A largely helical protein surface that mixes greasy and charged side chains poses a problem: a binder must cover the hydrocarbon without stranding charges away from water. Here that surface belongs to an ArsR family transcriptional regulator from the Rhizobium/Agrobacterium group, and the binder is an 86-residue miniprotein.

Target: MSLSHSRRNQFVRLSSELLDAMANAQRLAILSILIGEEISVGSLSKRIGLSQSALSQHLSRLRSAGLVVTRRDAQTIYYRCEDSGVKQLVATLSELFPSKTPPASFGV

Starting binder: SKEELEELLKKIDAFIKLLEDLLKESKFSKEAKERIKDFIEKAKRLRKFAKKLYDKPEEVDEEDEEEAMAFFEPFKGTTARELAAN

Modelled complex:
């Protein structure tokens, strides 16, 4: 069960990527929306109040860390998050933001 | 590498600080505060592992690795969790 040298290096890199993806308030807000619904970049950009360029950068980090997945419907790409760890973290944090918790989405 | 471990340590510290700052909010329920503390504790175990791997890699054993991987247990879509399952 001990990790080999090569697997230890991989563990370190992937752990850093996961933690980097989650240690940001905007990315946590994005994840809270994606747990509750599947949404396109354009709609999410309007919901969260970020430019599509800034949002795409955040989504790229989240996808690289394995926290979000995509689905294509015709010419539109939708994002969602089904990760159980993110669900637990977001559920805990939703109590902090009362103005952002009344609807099913986390909101900005 | 030691550079990658330094980056991991910085990112663990940033995550812990974010959660510790959130714990200062008096609005959280008792249950929510306990869950945040659980995430912090697991992150501290991961930090201990990363620091030991940085300082004394030959002394890292299976127990150290299991404690570190507890942080990733809920995250089924990550390779780190996949490594913990193996």
């Amino acid at each position: 069960m001990s990790l080999s040298h090569s697997r230890r290096n991989q563990f370190v890199r992937l752990s850093s990527e996961l933690l980097d993806a989650m240690a940001n308030a905007q990315r946590l807000a994005i994840l809270s929306i994606l747990i509750g619904e599947e949404i396109s970049v354009g709609s999410l950009s309007k919901r969260i109040g970020l430019s599509q360029s800034a949002l795409s950068q955040h989504l790229s980090r989240l996808r690289s860390a394995g926290l979000v997945v995509t689905r294509r419907d015709a010419q539109t790409i939708y994002y969602r998050c089904e990760d159980s760890g993110v669900k637990q973290l977001v559920a805990t944090l939703s109590e902090l933001f009362p103005s952002k918790t009344p609807p099913a989405s986390f909101g900005v | 590498s030691k550079e990658e471990l330094e980056e991991l340590l910085k990112k663990i510290d940033a995550f812990i600080k974010l959660l510790e700052d959130l714990l200062k909010e008096s609005k959280f329920s008792k249950e929510a505060k306990e869950r945040i503390k659980d995430f912090i504790e697991k992150a501290k175990r991961l930090r201990k592992f990363a620091k030991k791997l940085y300082d004394k890699p030959e002394e890292v054993d299976e127990e150290d690795e299991e404690e570190a991987m507890a942080f990733f247990e809920p995250f089924k879509g990550t390779t780190a969790r996949e490594l913990a399952a193996n």

None of these binders has been made or tested; all structures and binding effects are predicted. Each variant edits the best binder so far, called the template.

## I36S

Does I36S, in helix 2, strengthen binding? No, predicted binding stays about the same, and the template is unchanged. Isoleucine packs against target T92, whereas the smaller, polar serine touches target L96. Small gains and losses elsewhere may offset each other.

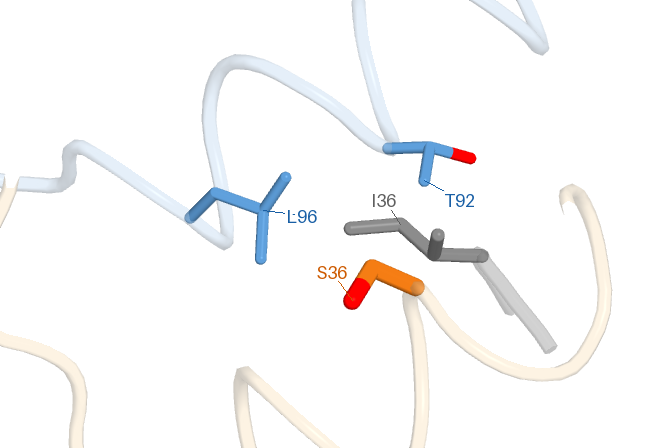
I36S beside target T92 and L96, with the old side chain gray, the new one orange and target residues blue. Here and below, any dashes link polar atoms that lie close in one sampled model; the discussion ignores those that don't recur across predictions.

## R35E and F71M

Is it true, as a colleague thinks, that the R35E/F71M variant binds more poorly than the template? Yes, it is predicted to, and it is set aside. In the template, R35 in helix 2 lies against target T92, and F71 in helix 3 covers target L19 and M22. The variant has no reliable modelled placement. Either reversing the charge or trading a flat ring for a flexible chain could be responsible.

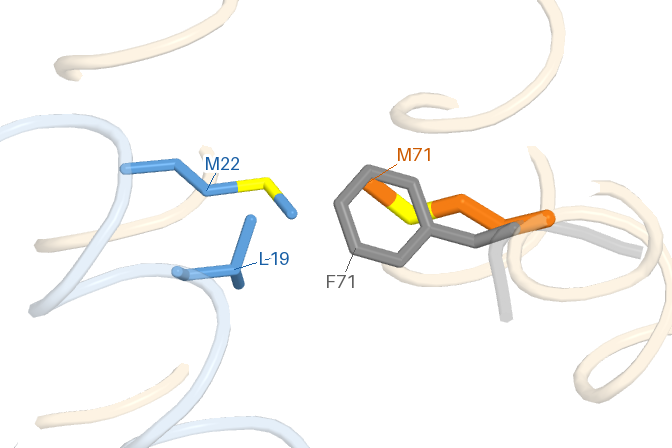
F71M with target L19 and M22.

## L8W and K27I

Is binding lost with L8W and K27I? Yes, predicted binding declines, and neither edit is kept. L8 in helix 1 fits against target V12, S15 and S16, while the loop residue K27 makes no lasting contact. The variant's position is uncertain. Crowding by the bulky tryptophan is plausible, though K27I may contribute.

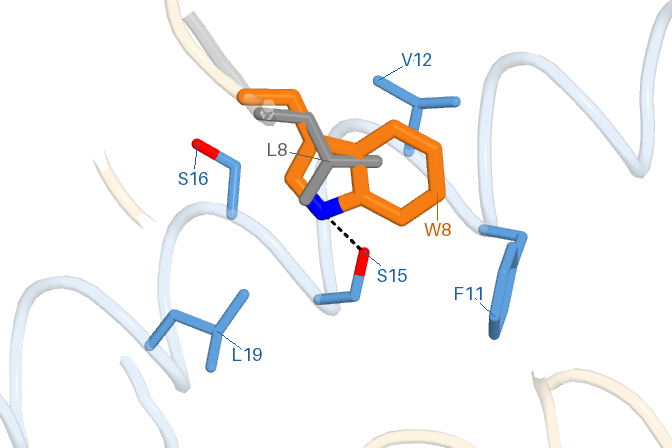
L8W among target F11, V12, S15, S16 and L19.

## E65I

Does E65I, in helix 3, tighten binding? No, computed binding is comparable, so the template stays. Glutamate packs on target S2 and L3, hydrogen-bonds to that leucine's backbone and forms a salt bridge with target R8. Isoleucine keeps none of this, and the binder shifts. These exposed interactions may be worth little more than the water they displace.

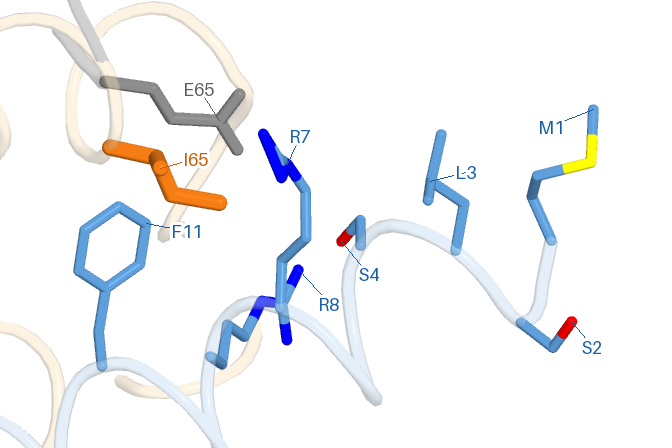
E65I near target M1, S2, L3 and R8.

## T79K

Would a colleague be right to expect weaker binding from T79K? No, predicted binding is stronger, and this variant becomes the template. Both side chains pack on target L14 from helix 4. Elsewhere, binder L18 gains contact with target L28, and binder L83 with target R7. Lysine's long hydrocarbon stem may help seat the helix while leaving its charge in water.

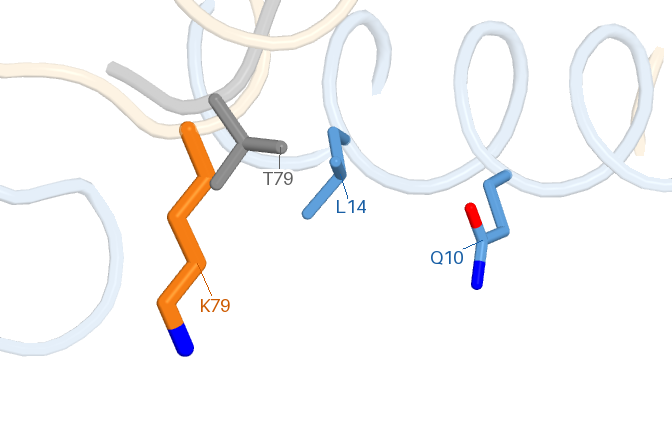
T79K with target Q10 and L14.

## K79V and L83N

Do K79V and L83N cost binding? Yes, modelled binding weakens, and both are dropped. In helix 4, K79 rests on target L14, and L83 on target R7, Q10 and F11. Neither the short valine nor the polar asparagine holds a contact, and the binder moves. This helix probably needs reach and hydrocarbon surface, although the two effects cannot be separated.

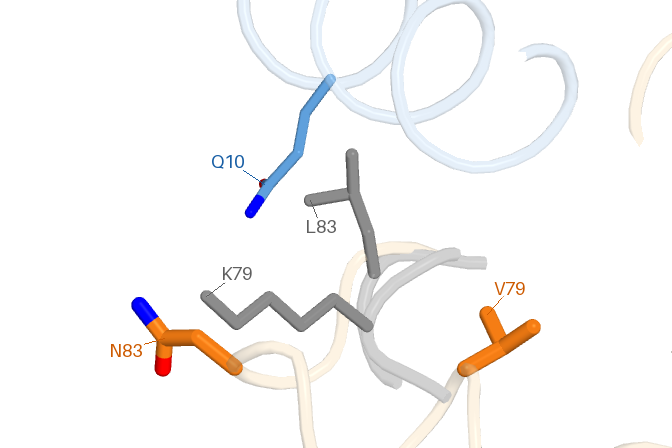
L83N and K79V near target Q10, with the old binder laid onto the new pose.

## K11R

Does K11R, in helix 1, strengthen binding? No, the prediction hardly changes, and lysine stays. Arginine reproduces lysine's packing and salt bridge with target D20, so either positive side chain appears to serve.

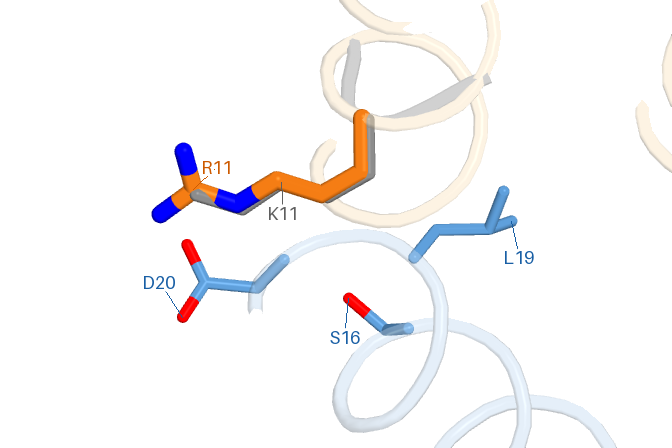
K11R with target S16, L19 and D20.

## F75Y

Is a colleague right that the F75Y variant binds less well than the template? Yes, it is predicted to, and it is discarded. From the loop after helix 3, phenylalanine packs on target L18, M22 and G85. With tyrosine, no dependable binding arrangement emerges. The only addition is a hydroxyl, which suggests that this spot lacks either room or a hydrogen-bonding partner for it.

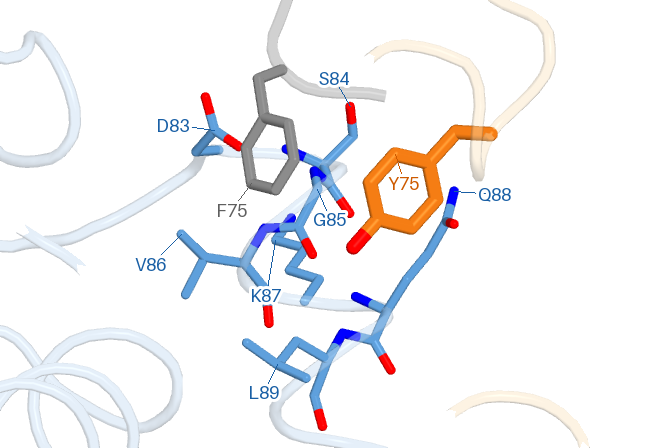
F75Y near target D83 through L89, with the variant laid onto the earlier design's pose.

## E4D and T78S

Is binding lost with E4D and T78S? No, predicted binding improves, and both edits enter the template. In helix 1, aspartate keeps glutamate's salt bridge with target R13. In the loop, serine only grazes target L18, on which threonine packs. Binder A80 gains contact with target F11, but the contacts do not clearly explain the gain or assign it to either edit.

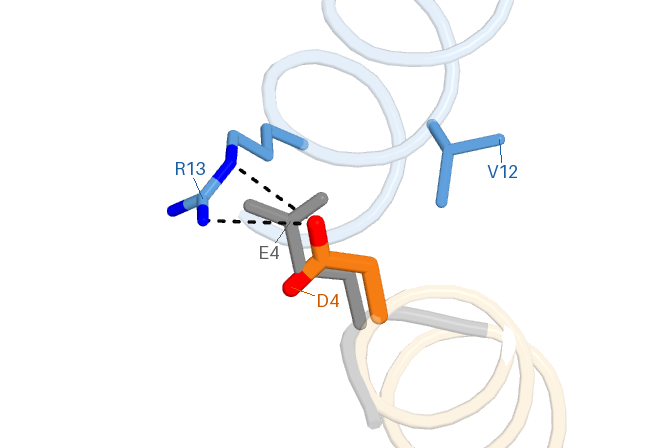
E4D with target V12 and R13.

## F72V

Does F72V, in helix 3, strengthen binding? Yes, in the prediction it does, and it is carried forward. Phenylalanine touches target F11, S15 and L18; valine keeps F11 and L18. Binder A68 now reaches target F11, and binder S78 settles on target L18, while some contacts with target R8 disappear. The smaller hydrophobic side chain may let its neighbors approach more closely.

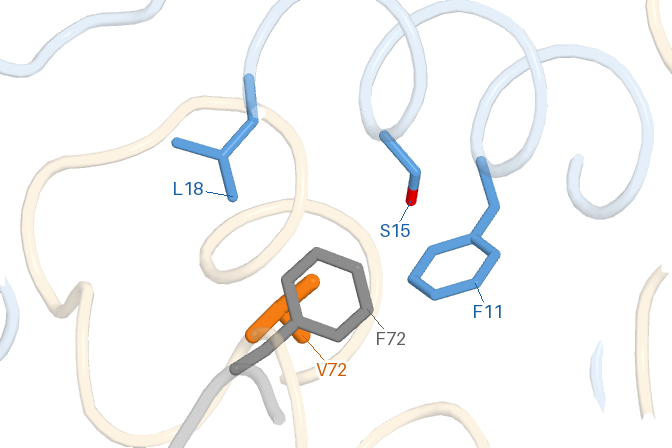
F72V with target F11, S15 and L18.

## K11R and A85R

Does pairing K11R with A85R weaken binding, as a colleague suspects? Yes, computed binding is poorer, so the template stands. R11 hydrogen-bonds to target S16 and still touches target D20, but lacks lysine's salt bridge. Position 85, in helix 4, has no steady contact before or after. K11R alone is neutral on an earlier template, which casts suspicion on A85R or the combination without settling the matter.

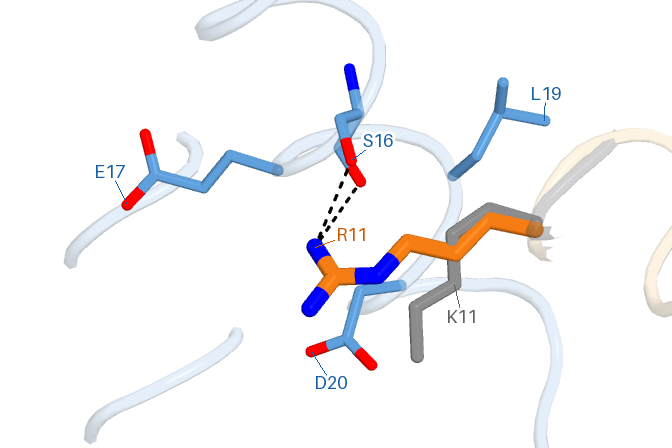
K11R with target S16, E17, L19 and D20.

## A32I and F71M

Does binding suffer with A32I and F71M? Yes, predicted binding falls sharply, and both are rejected. A32 in helix 2 just brushes target T92, and F71 covers target L19 and M22. The variant cannot be placed with confidence. Isoleucine may crowd its surroundings, but F71M now appears in two weaker variants, so the missing ring is also suspect.

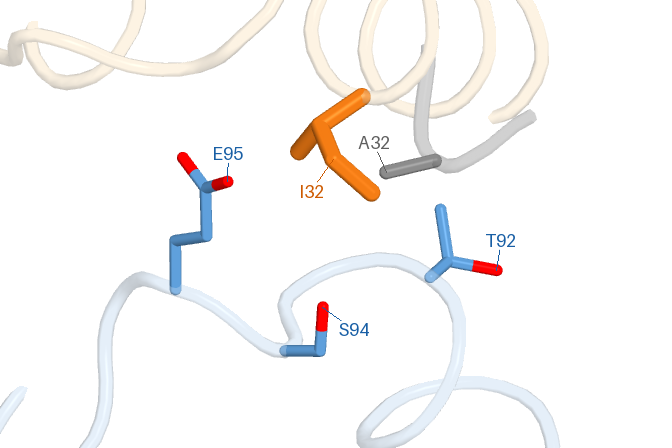
A32I near target T92, S94 and E95.

## F15Q and F71L

Do F15Q and F71L improve binding? No, predicted binding is far weaker, and the template is retained. F15 in helix 1 packs on target L19, M22, A23 and L89, sharing the first two with binder F71. The variant finds no convincing fit. Replacing both rings probably leaves this greasy patch poorly covered.

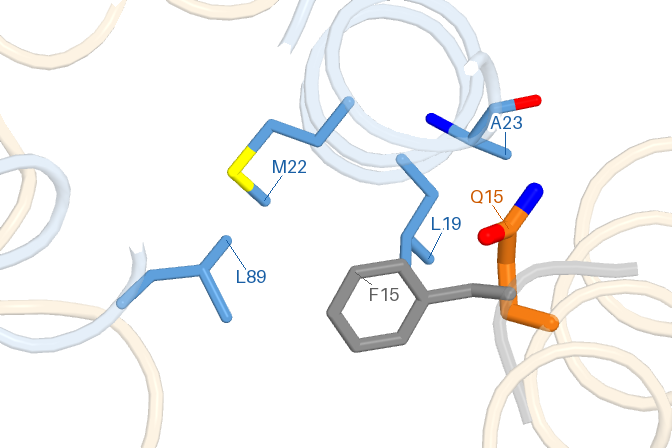
F15Q with target L19, M22, A23 and L89, the variant laid onto the earlier design's pose.

## L22F and A84L

Is it true that the L22F/A84L variant binds more poorly than the template? No, it is predicted to bind more strongly and takes over as the template. In helix 1, phenylalanine keeps leucine's contacts with target L93 and L96 and adds target L28. In helix 4, L84 packs on target F11, as alanine does. Either larger side chain may bury more hydrophobic surface.

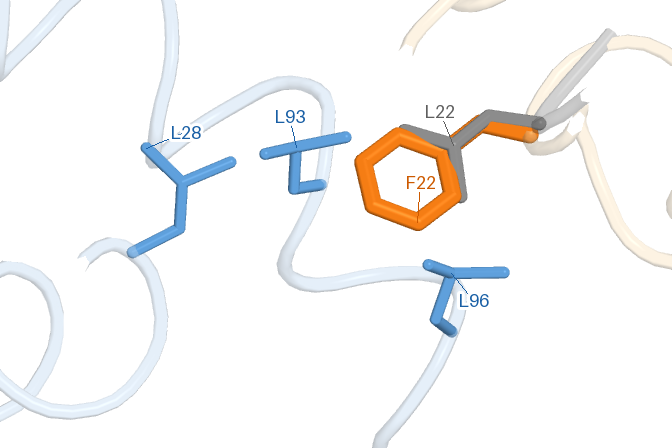
L22F among target L28, L93 and L96.

## I12A and R35K

Is binding lost with I12A and R35K? No, modelled binding rises, and both are adopted. In helix 1, alanine nearly gives up isoleucine's contact with target L19. K35 still packs on target T92 but loses arginine's hydrogen bond to it and the salt bridge with target E95. Meanwhile, binder L46 reaches target S15 and L19, and binder F49 reaches target R8. Helix 2 may be settling closer, though neither edit can be credited alone.

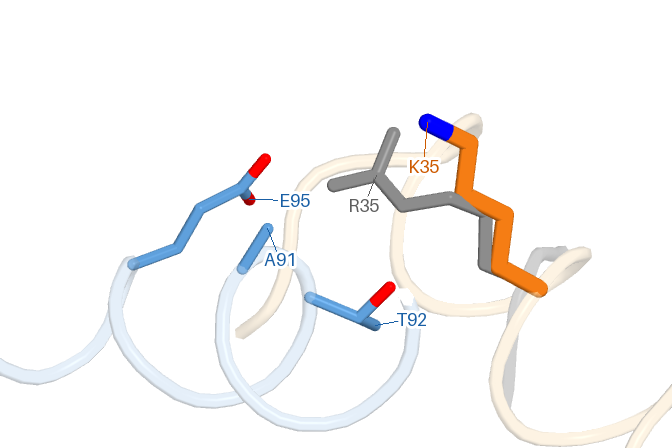
R35K with target A91, T92 and E95.

## F15E and L83A

Do F15E and L83A strengthen binding? No, predicted binding weakens, and neither is kept. E15 still touches target L19, M22 and A23 and hydrogen-bonds to the backbone of A23, but loses target L89. L83 spans target R7, Q10, F11 and L14, whereas alanine retains only Q10. A charge against hydrocarbon and the lost leucine packing could each be costly.

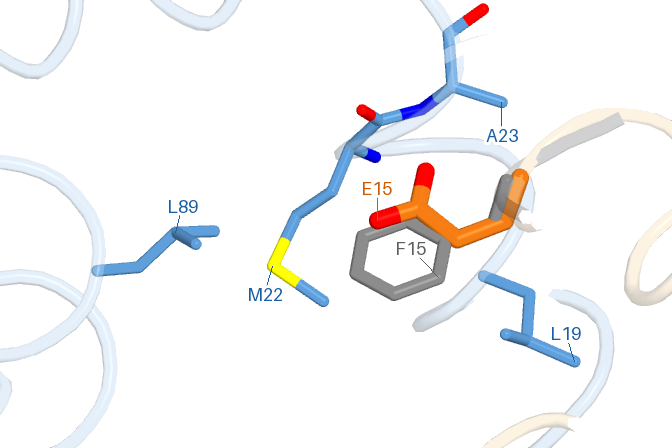
F15E with target L19, M22, A23 and L89.

## F28I and V60D

Should a colleague expect poorer binding from F28I and V60D? No, predicted binding is comparable, and the template remains. Both positions lie in loops. I28 keeps target L96 but loses phenylalanine's contact with target L93. D60 forms a salt bridge with target R8, which valine scarcely reaches. The effects may cancel, or both may be small.

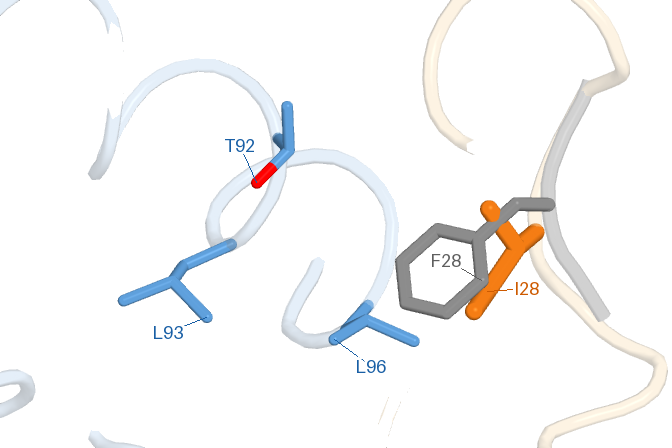
F28I with target T92, L93 and L96.

## What the site favors

The best design carries E4D, I12A, L22F, R35K, F72V, T78S, T79K and A84L. It has a confidently modelled interface and is predicted to bind far better than the starting binder.

Final binder: SKEDLEELLKKADAFIKLLEDFLKESKFSKEAKEKIKDFIEKAKRLRKFAKKLYDKPEEVDEEDEEEAMAFVEPFKGSKARELLAN

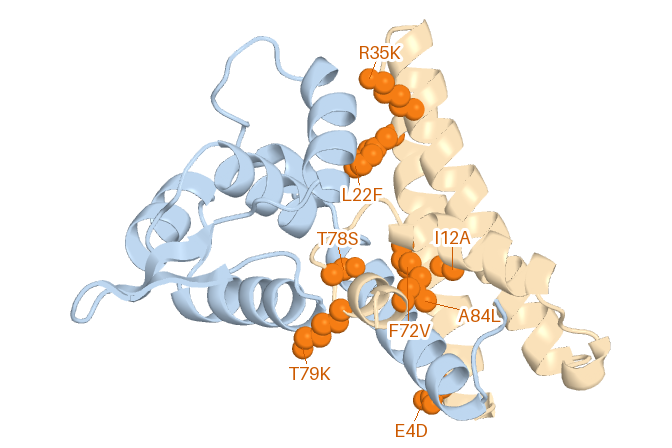
The final complex, with the target pale blue, the binder pale orange and side chains that differ from the start as orange spheres.

The predictions favor a hydrophobic center, with binder F15, F71 and F75 over target L18, L19 and M22. Only F75 is edited alone, but every variant replacing one of these rings fares worse. Binder L8 against target V12, and F22 against target L28 and L93, extend this surface. Around target F11 and L14, the favored arrangement is a compact valine at binder position 72, leucines at 83 and 84, and a long lysine at 79.

Charged contacts look more forgiving. A short acid at binder position 4 suits target R13, and lysine or arginine at 11 suits target D20. Salt bridges to target R8 and E95 appear dispensable.

The predictions argue most directly against a hydroxyl on binder F75. With less certainty, since the edits come in pairs, they also disfavor polar residues at 15, short or polar ones at 83, extra bulk at 8 or 32, an acid at 35 and arginine at 85.